# Mutating a nanobody against an Enterococcus DUF2316 protein

The target is a DUF2316 domain-containing protein from an unclassified Enterococcus.

Target sequence: MSLTPQEMQATRTSFQENITLLNQSFEEIAQALNTSAAYVQAVANLDAVHIEDPWILKNYLEGQLQHSGKKPIPFTALKGDFHQYWFLDSQRIESGKLERSN

Starting nanobody, numbered sequentially rather than by an antibody scheme: QVQLQESGGGLVQAGGSLRLSCAASGSTISTYFMGWYRQAPGKQRELVAVIYKGRAFYADSVKGRFTISRDNAKNTVYLQMDSLRPEDTAVYYCNADLGLYLYDDYWGQGTQVTVSS

Structure prediction before any mutation:
Amino acid sequence: MSLTPQEMQATRTSFQENITLLNQSFEEIAQALNTSAAYVQAVANLDAVHIEDPWILKNYLEGQLQHSGKKPIPFTALKGDFHQYWFLDSQRIESGKLERSN
Amino acid sequence: QVQLQESGGGLVQAGGSLRLSCAASGSTISTYFMGWYRQAPGKQRELVAVIYKGRAFYADSVKGRFTISRDNAKNTVYLQMDSLRPEDTAVYYCNADLGLYLYDDYWGQGTQVTVSS
């Protein structure tokens, strides 16, 4: 279930690279995902409250990059169809929105 | 630091039942992936069952016979083992895994389950 420390760091790097490539501020991303800029930053740093939330951010970044005609920088973790993971709430991921708190 | 203490193992006839308990101390386990693993002599440790919030996963070999549950008030995880078979004979270990994004897991010392034919 757990990512290795190397996988975690690679995932943080991939988030940073994709956010930079998209050229949106954390505030802009937060507005799109119905949350705070601080929480977007926490999710990108793998400090999310919900295990689903990095998938929500990944999907957002990839979708926005594709609509902008840019190729997303690939993730080495968070791969495959999230519907296939028994521990993930696929309805939460499909909503495309982050929770503000809990 | 989470500390895990298994209990409930023993000798049982094939077709019988046992209930394993894993009492946790040092931290609340409600947000952990809590699991049971087993290791028979000469074999690798294998996953038996895992529970996370209200969802559970079972190895194919135990599906329908074993049930994992938790009691948050007692900070305890259970494995109900029914229709036991000789091939279920192993040392059973409790595991607490903090989650996908924290590389921090804990193991109990194990409890022996022996199923005689």

All structures and effects on binding described here are computed predictions, not measurements.

1. Q: What does G99->L+L102->E, in the binder's CDR3, do to the starting design? A: It is expected to reduce affinity. Neither the start nor this mutant can be placed reliably on the target, so contacts cannot explain the difference. The start remains the incumbent, meaning the best design so far, on which each new mutant is built.

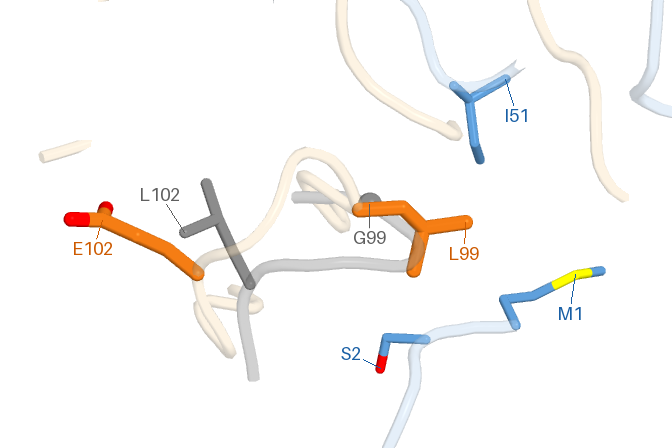
G99->L+L102->E near target M1, S2 and I51, with old side chains gray, new ones orange and target residues blue. Here and below, any dashes link polar atoms that lie close in one sampled model; the text counts only contacts that most of the models share.

2. Q: How does F57->H+L100->P, spanning CDR2 and CDR3, fare? A: It is predicted to bind far better and becomes the incumbent. A defined complex now appears, with binder H57 resting against target W86. Binder P100 meets target I51 and forms a backbone-to-backbone hydrogen bond with target L3. Proline may hold CDR3 in a suitable shape, but the two mutations arrive together and neither can take sole credit.

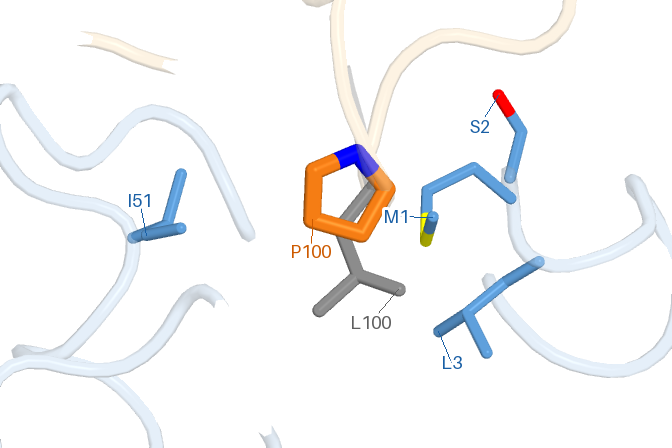
L100->P beside target M1, S2, L3 and I51.

3. Q: What follows from V50->I+G99->D+Y101->Q? A: A large predicted loss. In the incumbent, V50 touches target W86 and the G99 backbone hydrogen-bonds to target S2. Binder Y101, in CDR3, sits among target L3, L46, I51, P54 and L78 and hydrogen-bonds to the I51 backbone. The mutant has no reliable placement. Polar glutamine plausibly suits that nonpolar patch poorly, though any of the three mutations could contribute.

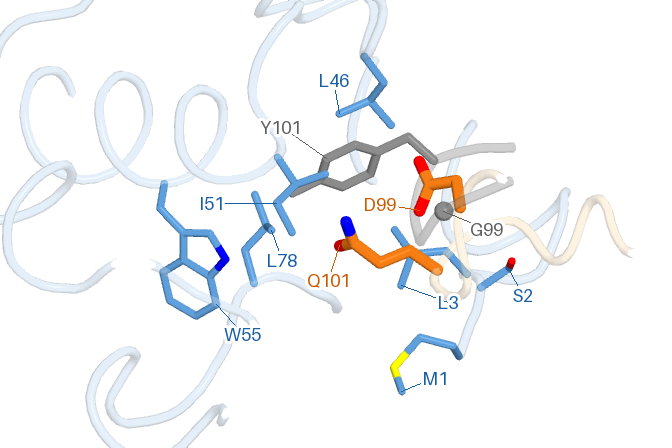
Y101->Q+G99->D laid onto the incumbent's pose, near target S2, L3, L46, I51 and L78.

4. Q: What does Y101->M do on its own? A: It is predicted to be strongly deleterious, and the model no longer settles on a binding mode. Methionine is hydrophobic, like the patch around target L3, L46 and I51, but has neither tyrosine's flat ring nor its hydroxyl. This single mutation suggests that hydrophobicity alone is not enough here.

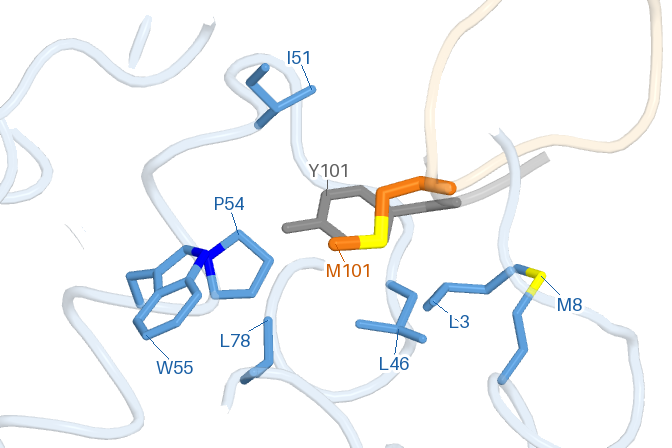
Y101->M among target L3, L46, I51, P54 and L78.

5. Q: How does Y101->V compare with the incumbent? A: It is predicted to bind far worse, with no dependable bound structure. Short, branched valine probably cannot span the patch from target L3 to L78 as tyrosine does, and its side chain cannot hydrogen-bond to the target I51 backbone.

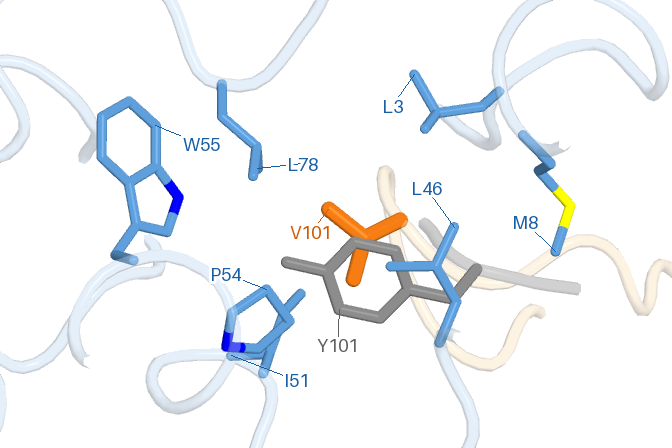
Y101->V with target L3, L46, I51, P54 and L78 around it.

6. Q: What is the effect of R55->F+A56->N+Y101->M? A: The combination is expected to reduce affinity sharply. In the incumbent's CDR2, R55 lies against target W86 and F87 and forms a salt bridge with target D89, while A56 only grazes W86. Phenylalanine cannot form that bridge. However, the mutant's placement is uncertain, and Y101->M is already very costly alone, so the effect of the CDR2 mutations is unknown.

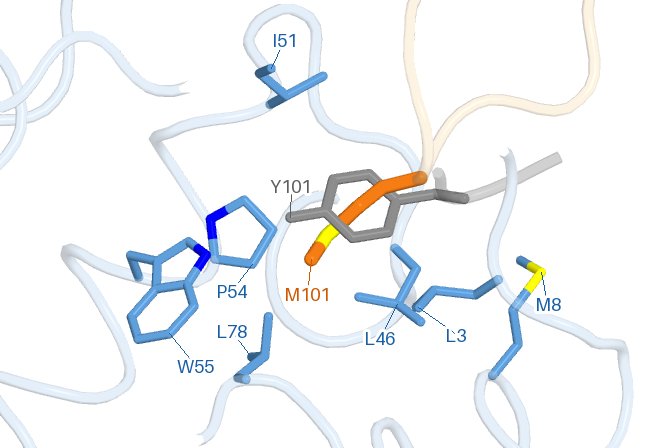
The Y101->M mutation of this mutant, near target L3, L46, I51 and P54.

7. Q: What comes of F33->M+R55->V+Y101->S? A: Predicted binding is far weaker, and no clear complex forms. The incumbent's F33, in CDR1, contacts target M1, I51, W86 and F87, linking the surfaces touched by CDR2 and CDR3. The mutant gives up that ring, the arginine's charge and the tyrosine's ring at once, so the loss cannot be apportioned.

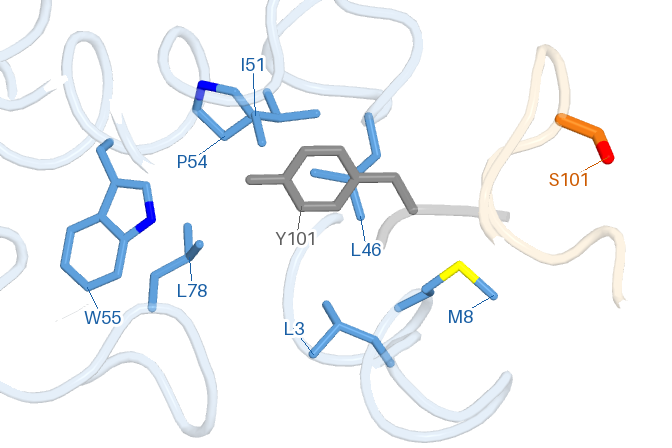
Y101->S laid onto the incumbent's pose, among target L3, L46, I51, P54 and L78.

8. Q: How does F33->V+Y103->F fare? A: It brings a large predicted loss, leaving the binding mode unresolved even though binder Y101 is intact. The incumbent's Y103, in CDR3, leans on target T4 and P5, and phenylalanine removes only its hydroxyl. Shrinking binder F33 beside target W86 and F87 is the bigger chemical change and may be the cause, but it is not tested alone.

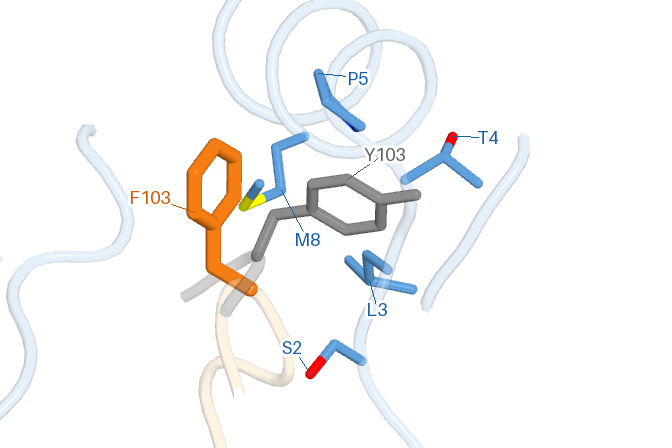
Y103->F laid onto the incumbent's pose, near target T4, P5 and M8.

9. Q: What happens with Y101->R? A: It is expected to reduce affinity greatly, and the nanobody cannot be positioned with confidence. Arginine is long and can donate hydrogen bonds, but it would bring a charge among target L3, L46 and I51. Burying that charge on a nonpolar surface is probably unfavorable.

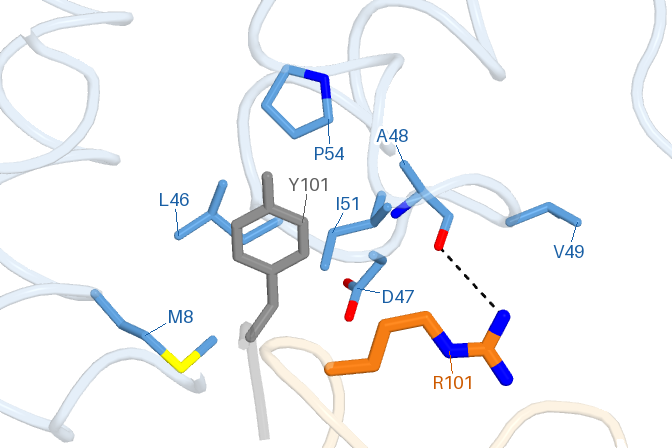
Y101->R near target M8, L46, D47, I51 and P54.

10. Q: What does H57->K do in CDR2? A: It is predicted to bind worse. Lysine still contacts target W86, as histidine does, so the partner is unchanged. A compact, flat imidazole may fit against the tryptophan better than a flexible charged chain. The incumbent keeps H57.

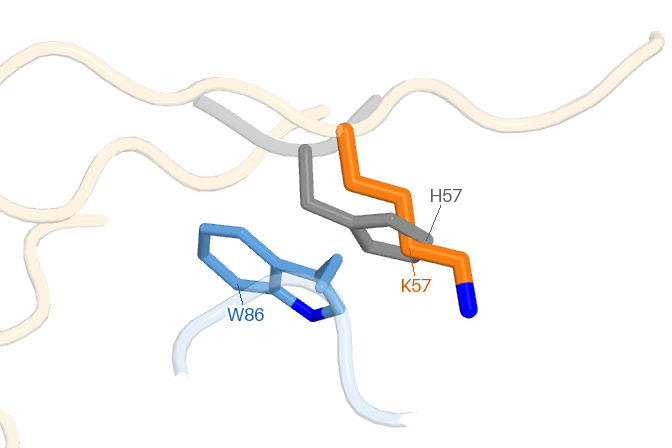
H57->K beside target W86.

11. Q: What is the result of F33->K+Y52->I+D97->E, one mutation in each CDR? A: The set is predicted to be highly deleterious. In the incumbent, F33 and Y52 both press against target I51 and W86, and D97 hydrogen-bonds to target S2. The mutant yields no trustworthy complex. Losing two aromatic rings from a hydrophobic surface is a plausible reason, though lengthening the acid may also matter.

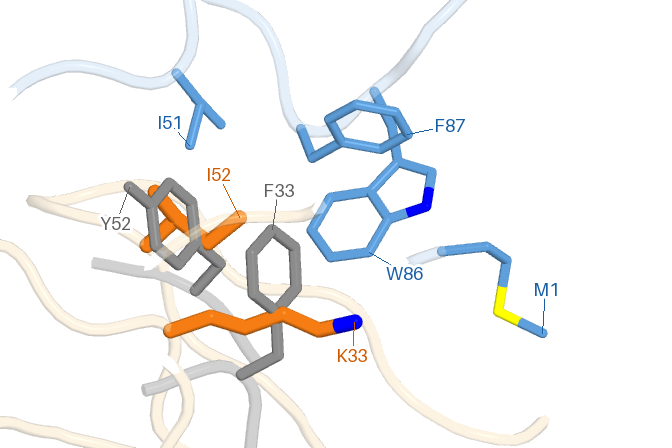
F33->K+Y52->I near target M1, I51, W86 and F87.

12. Q: How does P100->V compare with the incumbent? A: It gives a predicted loss. Valine retains the main-chain hydrogen bond with target L3, but its side chain meets target L3 and F87 in place of I51. Since the bond survives, proline's advantage may lie in the fit of its ring or in its restraint of the loop.

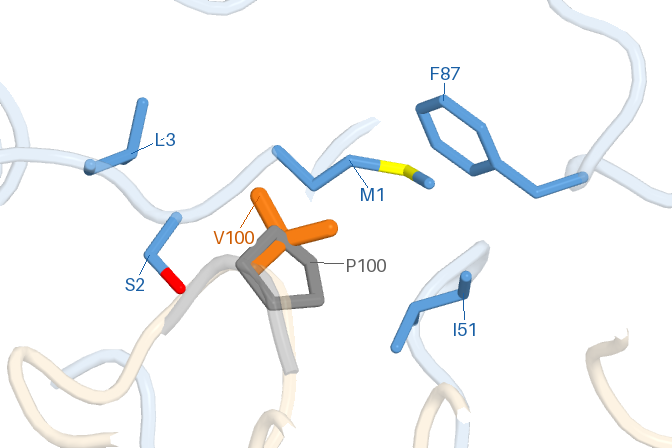
P100->V beside target S2, L3, I51 and F87.

13. Q: What happens with Y103->P? A: It is expected to enhance affinity and is carried forward in the new incumbent. The tyrosine rests on target T4 and P5, whereas proline only brushes target S2 and M8. These lighter contacts do not explain the gain. One possibility is that another proline steadies CDR3 in its bound shape.

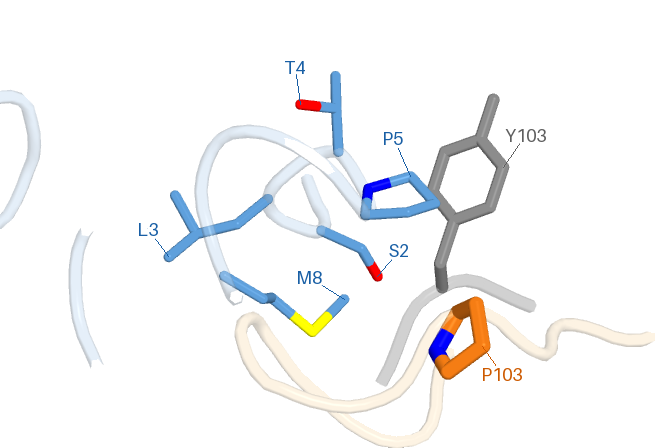
Y103->P near target S2, T4, P5 and M8.

14. Q: What follows from A56->R+P100->I? A: The mutant is predicted to bind worse. Binder position 56 only skims target W86 with either side chain. Isoleucine preserves the backbone bond to target L3 and the contact with I51, and also reaches target F87. Extra contact thus brings no net benefit, which fits a role for proline's rigidity, although the arginine could share the blame.

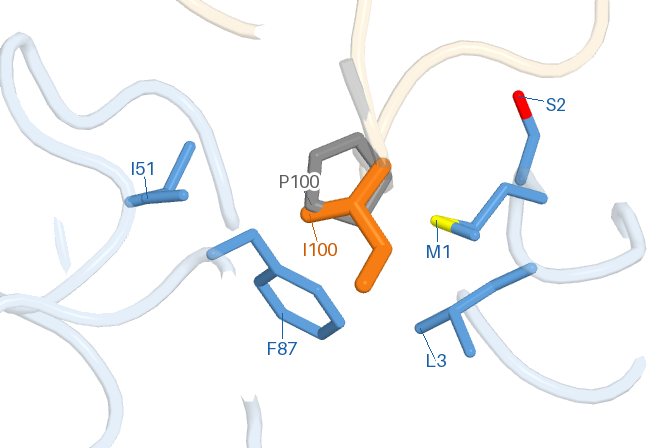
P100->I beside target S2, L3, I51 and F87.

15. Q: What does G54->T do in CDR2? A: It is predicted to be neutral. Neither glycine nor threonine makes a persistent contact with the target, which probably explains why the added side chain matters so little. The incumbent keeps G54.

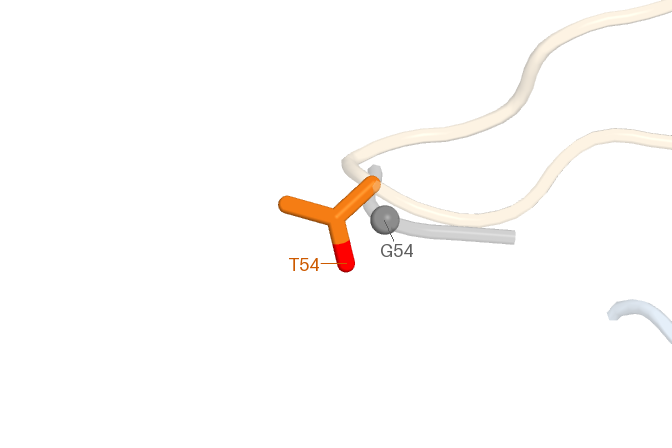
G54->T, with no target residue close enough to be drawn.

16. Q: How does R55->E+Y101->M+L102->H fare? A: Predicted affinity falls steeply, and the bound arrangement becomes uncertain. The incumbent's R55 touches target W86, F87 and D89, so glutamate might be repelled by that aspartate. Binder L102 hydrogen-bonds to target S2 through its backbone. Y101->M, already damaging alone in an earlier incumbent, could account for the loss without either companion.

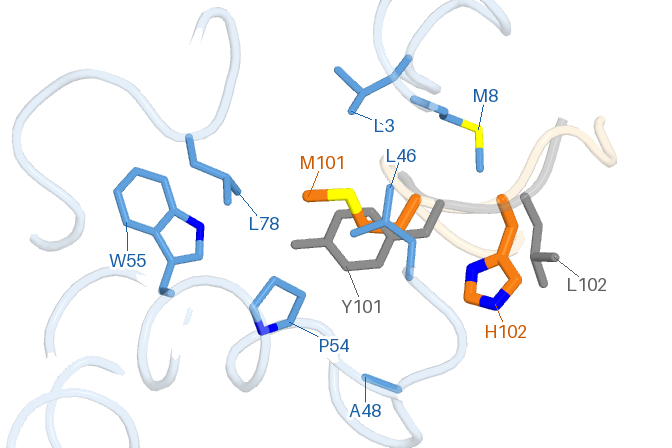
Y101->M+L102->H near target L3, M8, L46, P54 and L78.

17. Q: What is the effect of P100->G+Y101->L? A: The pair is predicted to bind far worse, with no well-defined complex. Glycine may loosen the backbone that pairs with target L3, while leucine offers neither an aromatic ring nor a hydroxyl for the target I51 backbone. Both ideas agree with earlier mutants, but their shares cannot be separated.

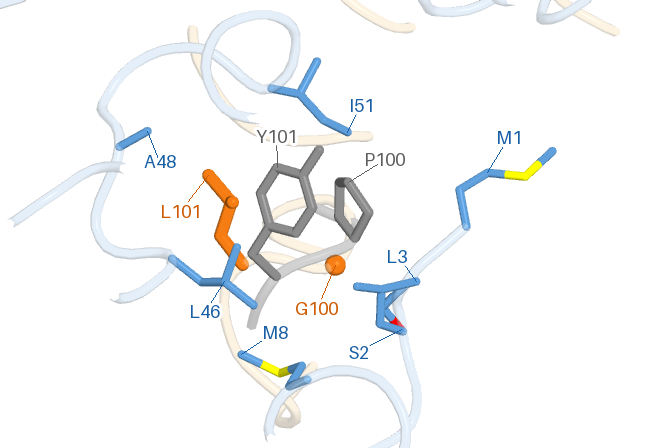
P100->G+Y101->L near target S2, L3, L46 and I51.

18. Q: What comes of A56->T+L102->N+D104->A? A: The combination is predicted to be beneficial, and all three mutations enter the incumbent. Binder position 56 still only grazes target W86, position 102 keeps its backbone bond to target S2, and position 104 has no lasting contact before or after. Nearby, a backbone hydrogen bond to target S2 shifts from binder G99 to P100. CDR3 may be seated a little differently, but the contacts do not single out a cause.

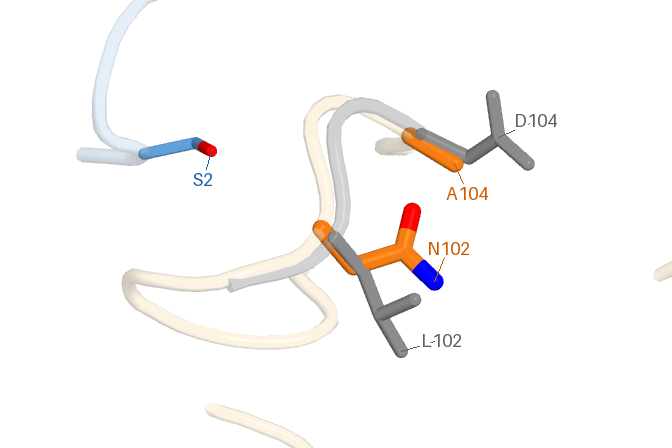
L102->N+D104->A with target S2.

19. Q: What is the result of R55->E+Y101->F+P103->L? A: A large predicted loss, although a defined complex remains. In this incumbent, R55 forms a salt bridge with target E52, lies against W86 and F87, and hydrogen-bonds to the F87 backbone. Glutamate keeps only the W86 contact. Binder F101 retains tyrosine's nonpolar partners but loses the bond to the target I51 backbone, while binder L103 touches target P5 as well as M8. Target S2 gains hydrogen bonds from binder D97 and G99 and loses the one from P100. The charge reversal and the missing hydroxyl are likely causes, though neither is isolated.

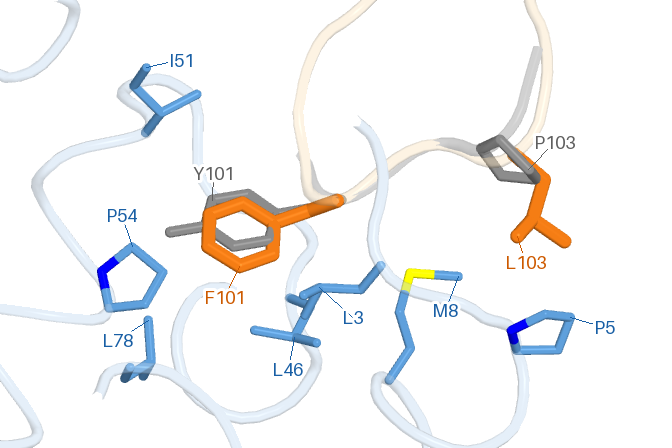
Y101->F+P103->L among target L3, P5, M8, L46, I51, P54 and L78.

The best design overall is mutant 18, which carries A56->T+F57->H+L100->P+L102->N+Y103->P+D104->A. It is predicted to bind far better than the start, and its interface is modelled with confidence.

Final sequence: QVQLQESGGGLVQAGGSLRLSCAASGSTISTYFMGWYRQAPGKQRELVAVIYKGRTHYADSVKGRFTISRDNAKNTVYLQMDSLRPEDTAVYYCNADLGPYNPADYWGQGTQVTVSS

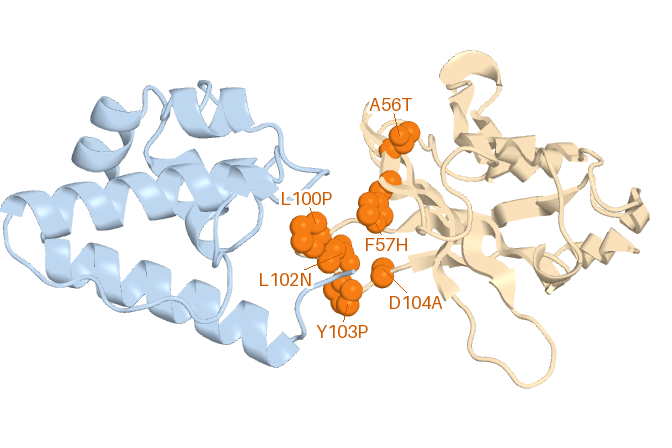
The whole final complex, with the target pale blue, the binder pale orange and side chains that differ from the start as orange spheres.

On this target, the predictions favor a tyrosine at binder position 101, with its ring against target L3, L46, I51, P54 and L78 and a hydrogen bond to the I51 backbone. Around it, they favor proline at 100 and 103, probably to shape CDR3. That loop's backbone hydrogen-bonds to target S2 and L3 from position 100 and to S2 from 102, while binder P103 rests on target M8.

A second surface centers on target W86 and F87. The favored design covers it with aromatic F33 and Y52, small hydrophobic V50 and the ring of H57. Binder R55 adds a long, positively charged side chain that can pair with target E52 or, in an earlier design, D89. Support for binder positions 33, 50, 52 and 55 is less direct, because they are mutated only in combinations.

The predictions argue most clearly against methionine, valine or arginine at binder position 101, and also against valine at 100 and lysine at 57. More tentatively, they disfavor removing the rings at 33 and 52 or placing an acid at 55. Binder positions 54, 56 and 104, which make little or no contact, and the side chain at 102 appear to leave the most room for variation.